# Side-chain replacements in a minibinder against GreA

The target is transcription elongation factor GreA from Bradyrhizobium genosp. SA-3.

Target sequence: MNIRAHASSAEAAEIRMTKFPMTSAGHAALQGELSRRIRIERSDLVRRIRQAIADEPNLVENSEYQVALAEQSVNEARIADLESKLARAEVVHSRRHQGLSGPQVGWSGDDQEG

Starting binder: MSEEDKRLVRLGLKYVMALKKGNEEKAKEYEEKLKEKGVKSEEDLEELFKRTPDLAEILARFKRLMQ

In silico complex, binder last:
């Protein structure tokens, strides 16, 4: 929790202005990944680090330890990224019948779904 | 994701780390193990990392450090 965790009016507005649109399925996929990285990957990495140390206490020579530590760093960075995206997420209606594709919905003029 | 694929990519990471440290003995050991698994060139290694985005990011970080 940073010092701005109790955002009042101005900081809440800034967060809202940076919304990240996604489909309902996309939102669920990000939540699933975040949950897996926290509940499973983080625990597995702790276990791997402990096992690596037990196998070779000389950490300078311990490549398993160093790989696990690097993986932990990437996992934590991706967790932070996912938390940021999910905090900014705005679930939008899917326009699948109109070929929703591209960075901007290029088929908005053909949006005639019933 | 296959546990075998993850082990192989991690072996590739250990190889890169050994090269950066100048540990020729470990680098040779890891290279032989990679060859046993069909990773015989740097191109094979790069294709392997593409299948595992987290581990590919780690490789990219190591490559920047090896500059």
């Amino acid at each position: 929790m940073n010092i701005r965790a109790h955002a009042s009016s101005a900081e809440a507005a800034e967060i809202r202005m940076t919304k990240f649109p996604m489909t309902s399925a996309g939102h669920a996929a990000l939540q699933g990944e975040l949950s897996r990285r926290i509940r499973i990957e983080r625990s597995d990495l702790v276990r791997r680090i402990r096992q690596a140390i037990a196998d070779e206490p000389n950490l300078v020579e311990n490549s398993e330890y160093q790989v696990a530590l690097a993986e932990q760093s990437v996992n934590e960075a991706r967790i932070a990224d996912l938390e940021s995206k999910l905090a900014r997420a705005e679930v939008v209606h899917s326009r699948r019948h109109q070929g929703l594709s591209g960075p901007q919905v290029g088929w908005s003029g053909d949006d005639q779904e019933g | 994701m296959s546990e075998e694929d993850k082990r192989l990519v991690r072996l590739g990471l250990k190889y890169v780390m050994a090269l950066k440290k100048g540990n020729e003995e470990k680098a040779k050991e890891y290279e032989e193990k990679l060859k046993e698994k069909g990773v015989k060139s740097e191109e094979d290694l790069e294709e392997l990392f593409k299948r595992t985005p987290d581990l590919a990011e780690i490789l990219a970080r190591f490559k920047r450090l090896m500059q």

All structures and binding effects described here are computed, and none is measured.

(1) Candidate R10→N/I58→H against the reference, here the starting binder: predicted binding is far worse. In the reference, R10 forms a salt bridge with target E71 and lies against target R48 and V67, while I58 covers target A70, E71 and V74. The candidate has no reliable placement, plausibly because it gives up both a charge pair and a hydrophobic contact.

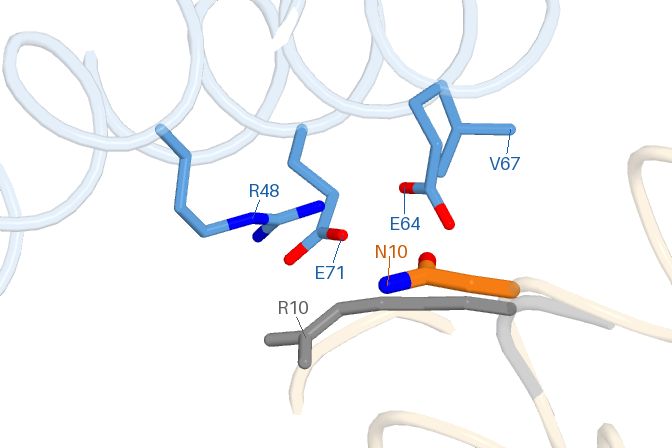
R10→N overlaid on the reference pose near target R48, E64, V67 and E71, with the old side chain gray, the new one orange and target residues blue. In every panel, a dashed line is a polar contact in that particular model; only those that persist from model to model count as bonds in the text.

(2) Due to M17→F/P53→K, the modelled interaction is undermined. M17 rests against target S63, Q66 and V67, whereas the more rigid phenylalanine misses V67. Binder loop position 53 makes no lasting contact in either form. Helix 4 of the binder gains some packing, but its L55 leaves target E71.

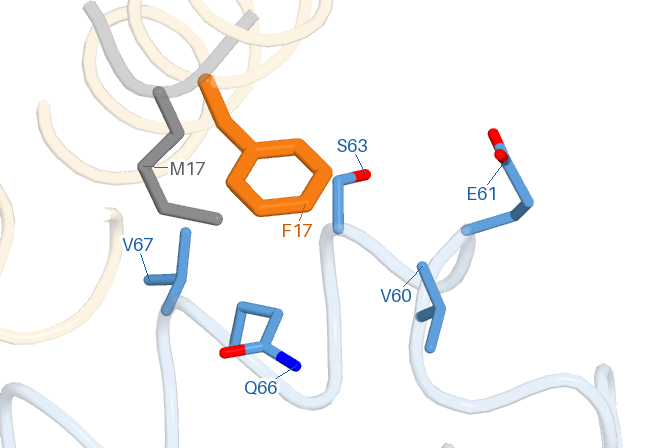
M17→F with target V60, E61, S63, Q66 and V67.

(3) With L13→F/K21→Y, predicted binding suffers. F13 keeps target V67 and adds target Q66. Y21 lies against target V60 and E61 but lacks the lysine's hydrogen bonds to the target's V60 backbone and Q66. The added aromatic surface may be a poor exchange for those bonds.

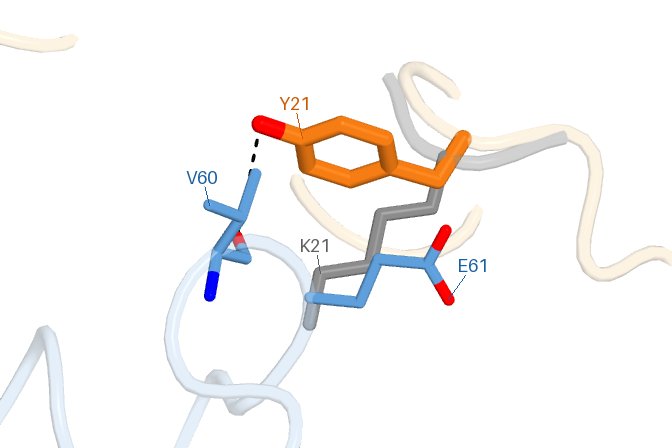
K21→Y with target V60 and E61, the old binder overlaid on the new pose.

(4) Candidate L13→H/Y30→A against the reference: much worse in the prediction, with no dependable bound arrangement. A polar ring replaces the leucine that meets target V67, and alanine cannot make the hydrogen bond from Y30 to target S63. Either could contribute.

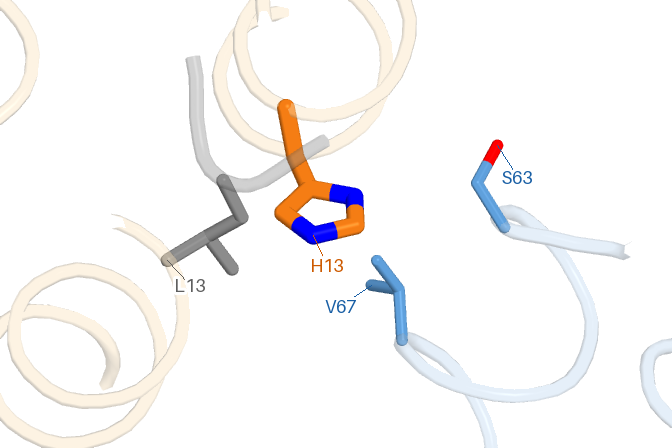
L13→H with target S63 and V67.

(5) Due to R10→T/K14→Y/Y30→L/I58→Y, the computed interaction is severely undermined. The replacements remove the binder's salt-bridge partners for target E71 and E64, along with the hydroxyl that bonds to target S63, and put a bulky ring at binder position 58. No trustworthy pose emerges to show which matters most.

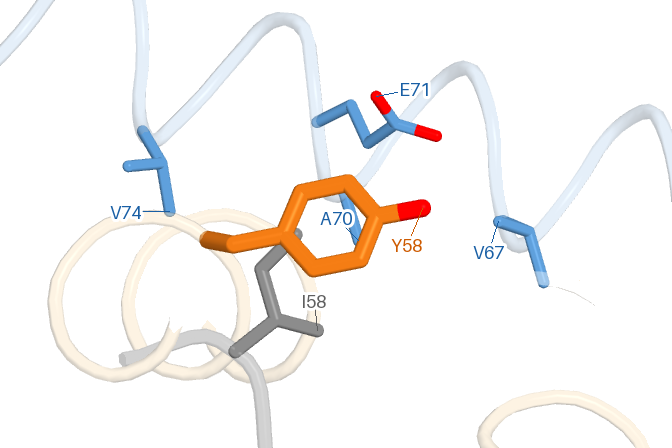
I58→Y overlaid on the reference pose, with target V67, A70, E71 and V74.

(6) With L8→V/K50→S/R61→V/M66→F, predicted binding improves. V61 trades the arginine's hydrogen bond to target S73 for packing against target A70 and V74. F66 reaches target Q66 and L69, where methionine had no stable contact. Binder positions 8 and 50 stay off the interface, so nonpolar coverage of the target helix is the likely benefit, although no replacement is isolated. This candidate becomes the reference.

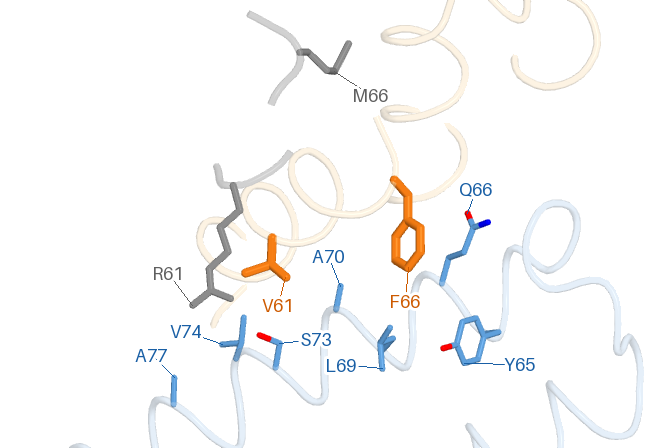
R61→V and M66→F with target Y65, Q66, L69, A70, S73, V74 and A77.

(7) Candidate K14→H/F62→N against the new reference: predicted to be far worse. H14 hydrogen-bonds to target S63 and E64, but the mostly neutral ring does not reproduce the lysine's salt bridge to that glutamate. N62 only grazes target Q66 and A70, whereas F62 lies against both and against target V67.

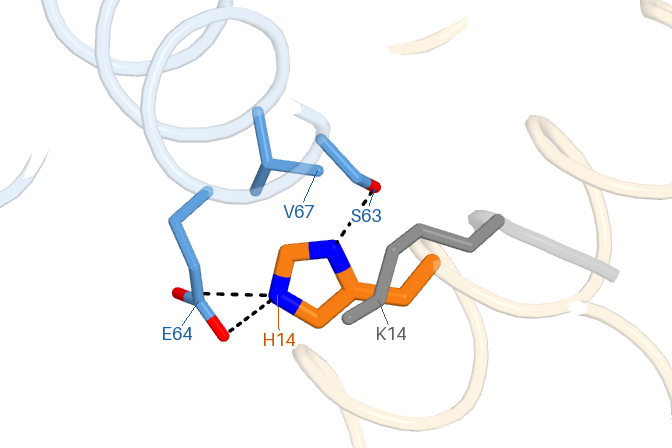
K14→H with target S63, E64 and V67.

(8) Due to L13→Y/K14→A/E57→K/F66→L, the expected interaction is greatly weakened, and the binder cannot be placed with confidence. In the reference, L13 meets target V67, E57 meets target V74, and F66 meets target Q66 and L69. Removing the K14 charge opposite target E64 is one plausible cause among several.

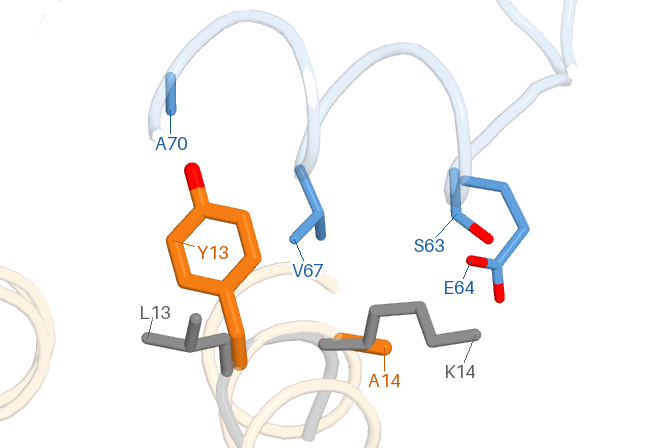
K14→A and L13→Y overlaid on the reference pose, with target S63, E64, V67 and A70.

(9) In the case of E57→S/L65→F, modelled binding suffers. S57 still contacts target V74, but F65 loses the leucine's marginal contact with target L69. V61 also parts from target V74 and F66 from target Q66, which suggests that the binder's helix 4 sits less snugly.

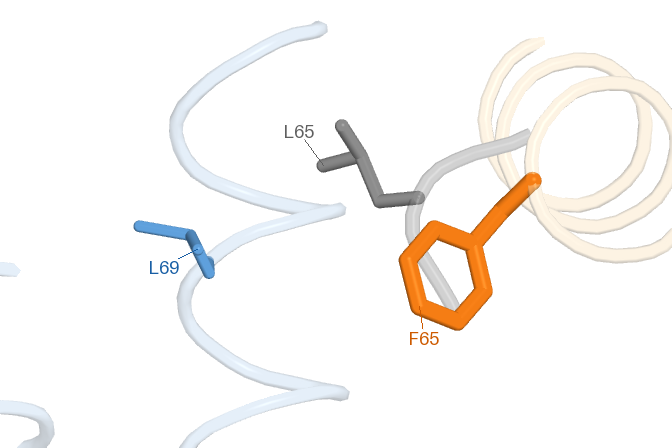
L65→F with target L69.

(10) Candidate E29→R/F62→N against the reference: predicted binding is better. N62 exchanges aromatic packing for a hydrogen bond to the backbone of target Q66. R29 has no persistent target contact, but nearby K26 gains hydrogen bonds to the target's E61 backbone and S63, perhaps an indirect effect. R10 loses its salt bridge to target E71. Both replacements are carried forward, and the tolerance of F62→N here points to K14→H as the likelier liability in candidate 7.

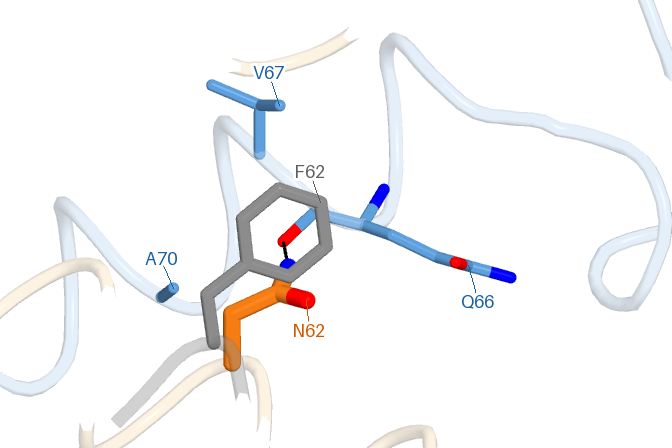
F62→N with target Q66, V67 and A70.

(11) Due to K21→S/V61→I, the modelled interaction is strongly undermined. Serine appears too short to keep the lysine's hydrogen bond to target Q66. I61 retains target A70 and V74 and adds target S73, so the visible loss is at binder position 21, though a cost from the larger isoleucine is not excluded.

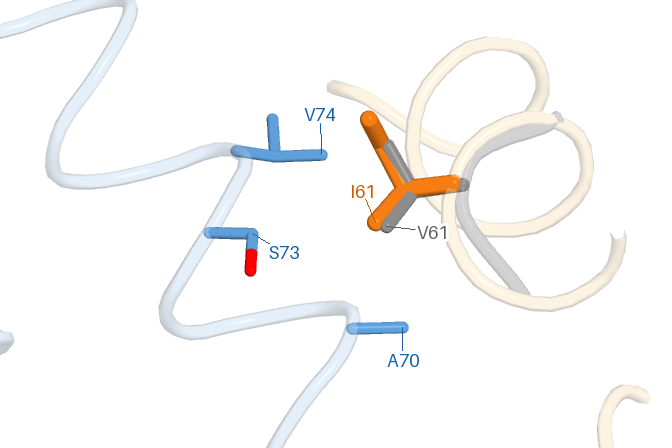
V61→I with target A70, S73 and V74.

(12) With L65→F/F66→H, predicted binding suffers badly. F65 gains packing against target Q66 and A70 and a backbone hydrogen bond to the former. However, H66 gives up the contacts with target Q66 and L69, and N62 loses its hydrogen bond. A ring at binder position 65 seems not to substitute for phenylalanine at 66.

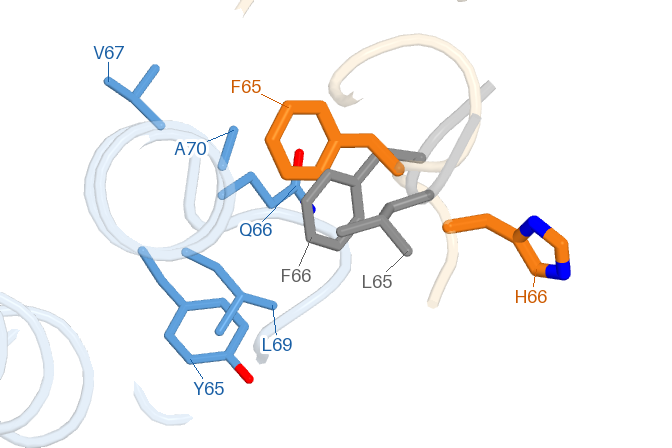
L65→F and F66→H with target Y65, Q66, V67, L69 and A70.

(13) Candidate K21→A/I58→H against the reference: computed to be far worse. A21 cannot bond to target Q66, and H58 meets target A70 and S73 instead of E71 and V74. The binder shifts, regaining the salt bridge from R10 to target E71 but breaking those from K26 to target E61 and from D54 to target R37.

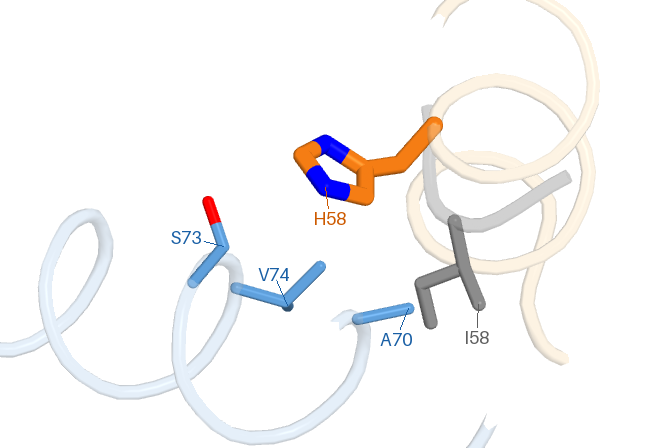
I58→H with target A70, S73 and V74, the old binder overlaid on the new pose.

(14) Due to L13→V/K26→S, the predicted interaction is weakened. V13 still touches target V67. S26 loses the salt bridge and backbone hydrogen bond to target E61 as well as the hydrogen bond to target S63, suggesting that this site needs a long, positive side chain.

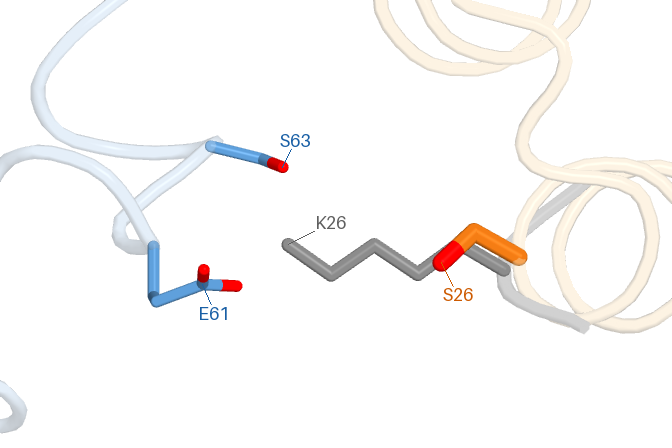
K26→S with target E61 and S63.

(15) As for M17→Y/V61→E, expected binding falls sharply. Y17 bonds to the backbone of target V60 but leaves target V67, and the new glutamate bonds to target S73 but leaves target V74. The binder moves, and K21 and K26 lose polar contacts that the new bonds apparently do not repay.

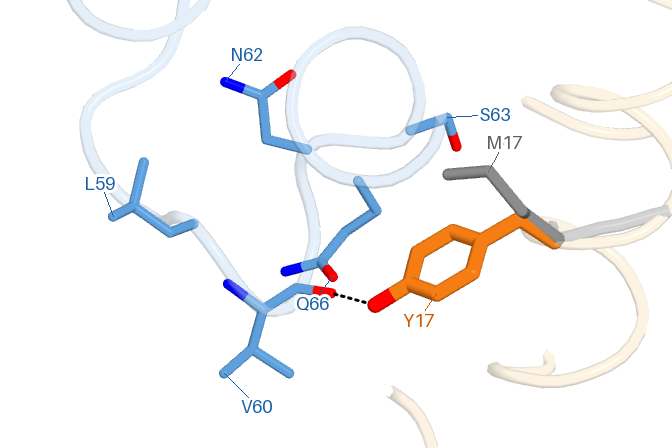
M17→Y with target L59, V60, N62, S63 and Q66, the old binder overlaid on the new pose.

(16) Candidate K14→L/L65→Q against the reference: much worse as modelled. L14 preserves packing against target S63 and E64 without the salt bridge, while Q65 only brushes the target. Binder L13, K26 and Y30 also lose contacts. The result suggests that packing alone is insufficient at binder position 14.

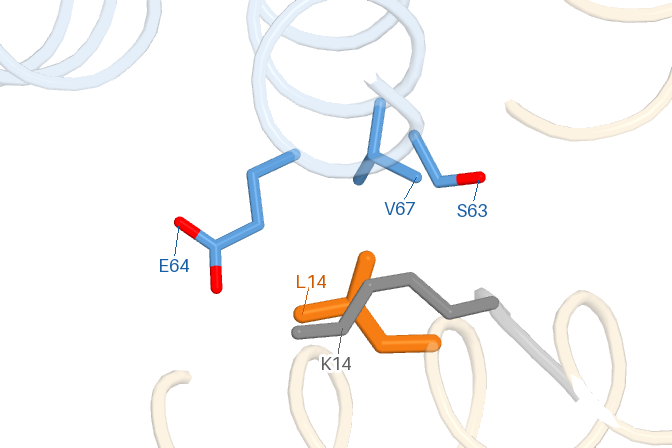
K14→L with target S63, E64 and V67.

(17) Due to K6→R/K14→R/V61→F/F66→L, the computed interaction is heavily undermined, leaving no credible pose. K6 has no regular target contact in the reference, and R14 keeps a positive charge. Arginine's different shape, crowding by F61 near target A70 and V74, or loss of the F66 ring could each be responsible.

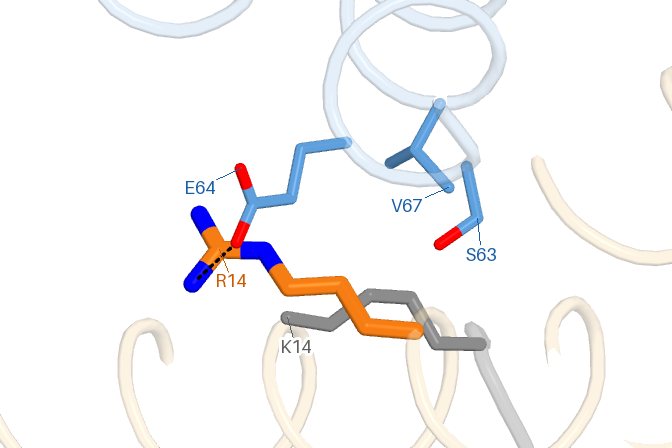
K14→R with target S63, E64 and V67.

(18) With L13→I/K14→L/K26→R/N62→Y, predicted binding suffers greatly. L14 again forfeits the salt bridge to target E64, while I13 and Y62 scarcely reach target V67 and Q66, respectively. R26 keeps only the hydrogen bond to the backbone of target E61. With losses at all four positions, none can be singled out.

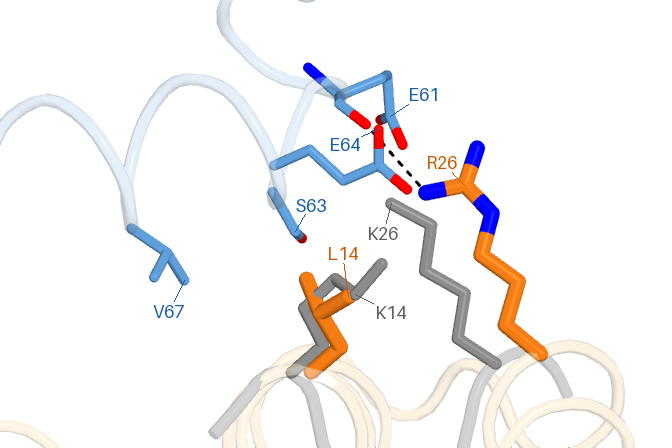
K14→L and K26→R with target E61, S63, E64 and V67.

(19) Candidate K26→R/N62→I against the reference: predicted binding is better. R26 maintains all of the lysine's interactions with target E61 and S63. I62 swaps the hydrogen bond to the backbone of target Q66 for nonpolar contact with target A70, which may suit that surface. Elsewhere R10 regains target V67 while M17, Y30 and V61 each lose a contact, so the contacts explain the gain only partly. Both replacements are kept.

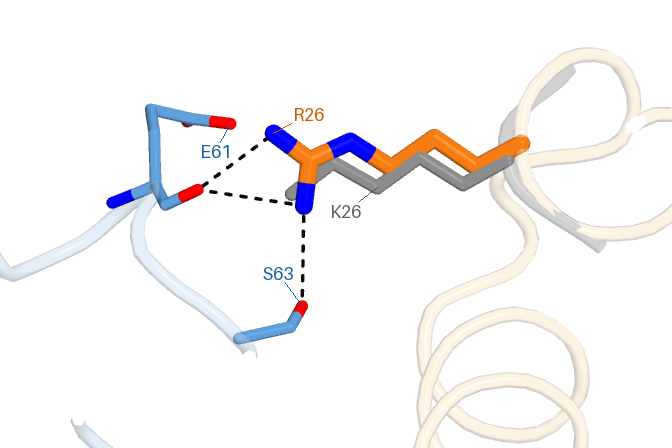
K26→R with target E61 and S63.

Candidate 19 is the best design overall. It differs from the start by L8→V/K26→R/E29→R/K50→S/R61→V/F62→I/M66→F, has a confidently modelled interface and is predicted to bind far better.

Final binder: MSEEDKRVVRLGLKYVMALKKGNEERAKRYEEKLKEKGVKSEEDLEELFSRTPDLAEILAVIKRLFQ

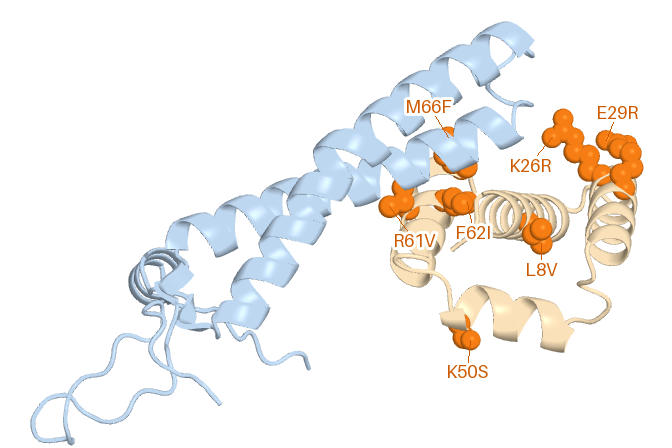
The final complex, with the target pale blue, the binder pale orange and side chains that differ from the start as orange spheres.

The predictions favor a binder that meets the target's polar stretch from E61 to Q66 with long, positive side chains: K14 for target E64, K21 for target Q66, and arginine or lysine at position 26 for target E61 and S63. Every candidate that replaces K14 fares far worse, even with arginine. Binder D54 adds a salt bridge to target R37, though its importance is untested.

Along the target helix from Q66 to V74, the predictions favor mostly nonpolar side chains of fitting size. Binder L13 and the long R10 side chain cover target V67, M17 meets target Q66, and I58 lies against target E71 and V74. V61 and I62 share target A70, and F66 covers target Q66 and L69. Binder position 62 is comparatively permissive, also accommodating asparagine.

The predictions disfavor shortening or neutralizing the binder's positive interface residues, placing rings at its positions 13, 17, 58 or 65, enlarging V61 and giving up F66. Because replacements always come in groups, these preferences are inferences, but added contacts repeatedly fail to improve predicted binding when the polar anchors at binder positions 14, 21 or 26 are lost.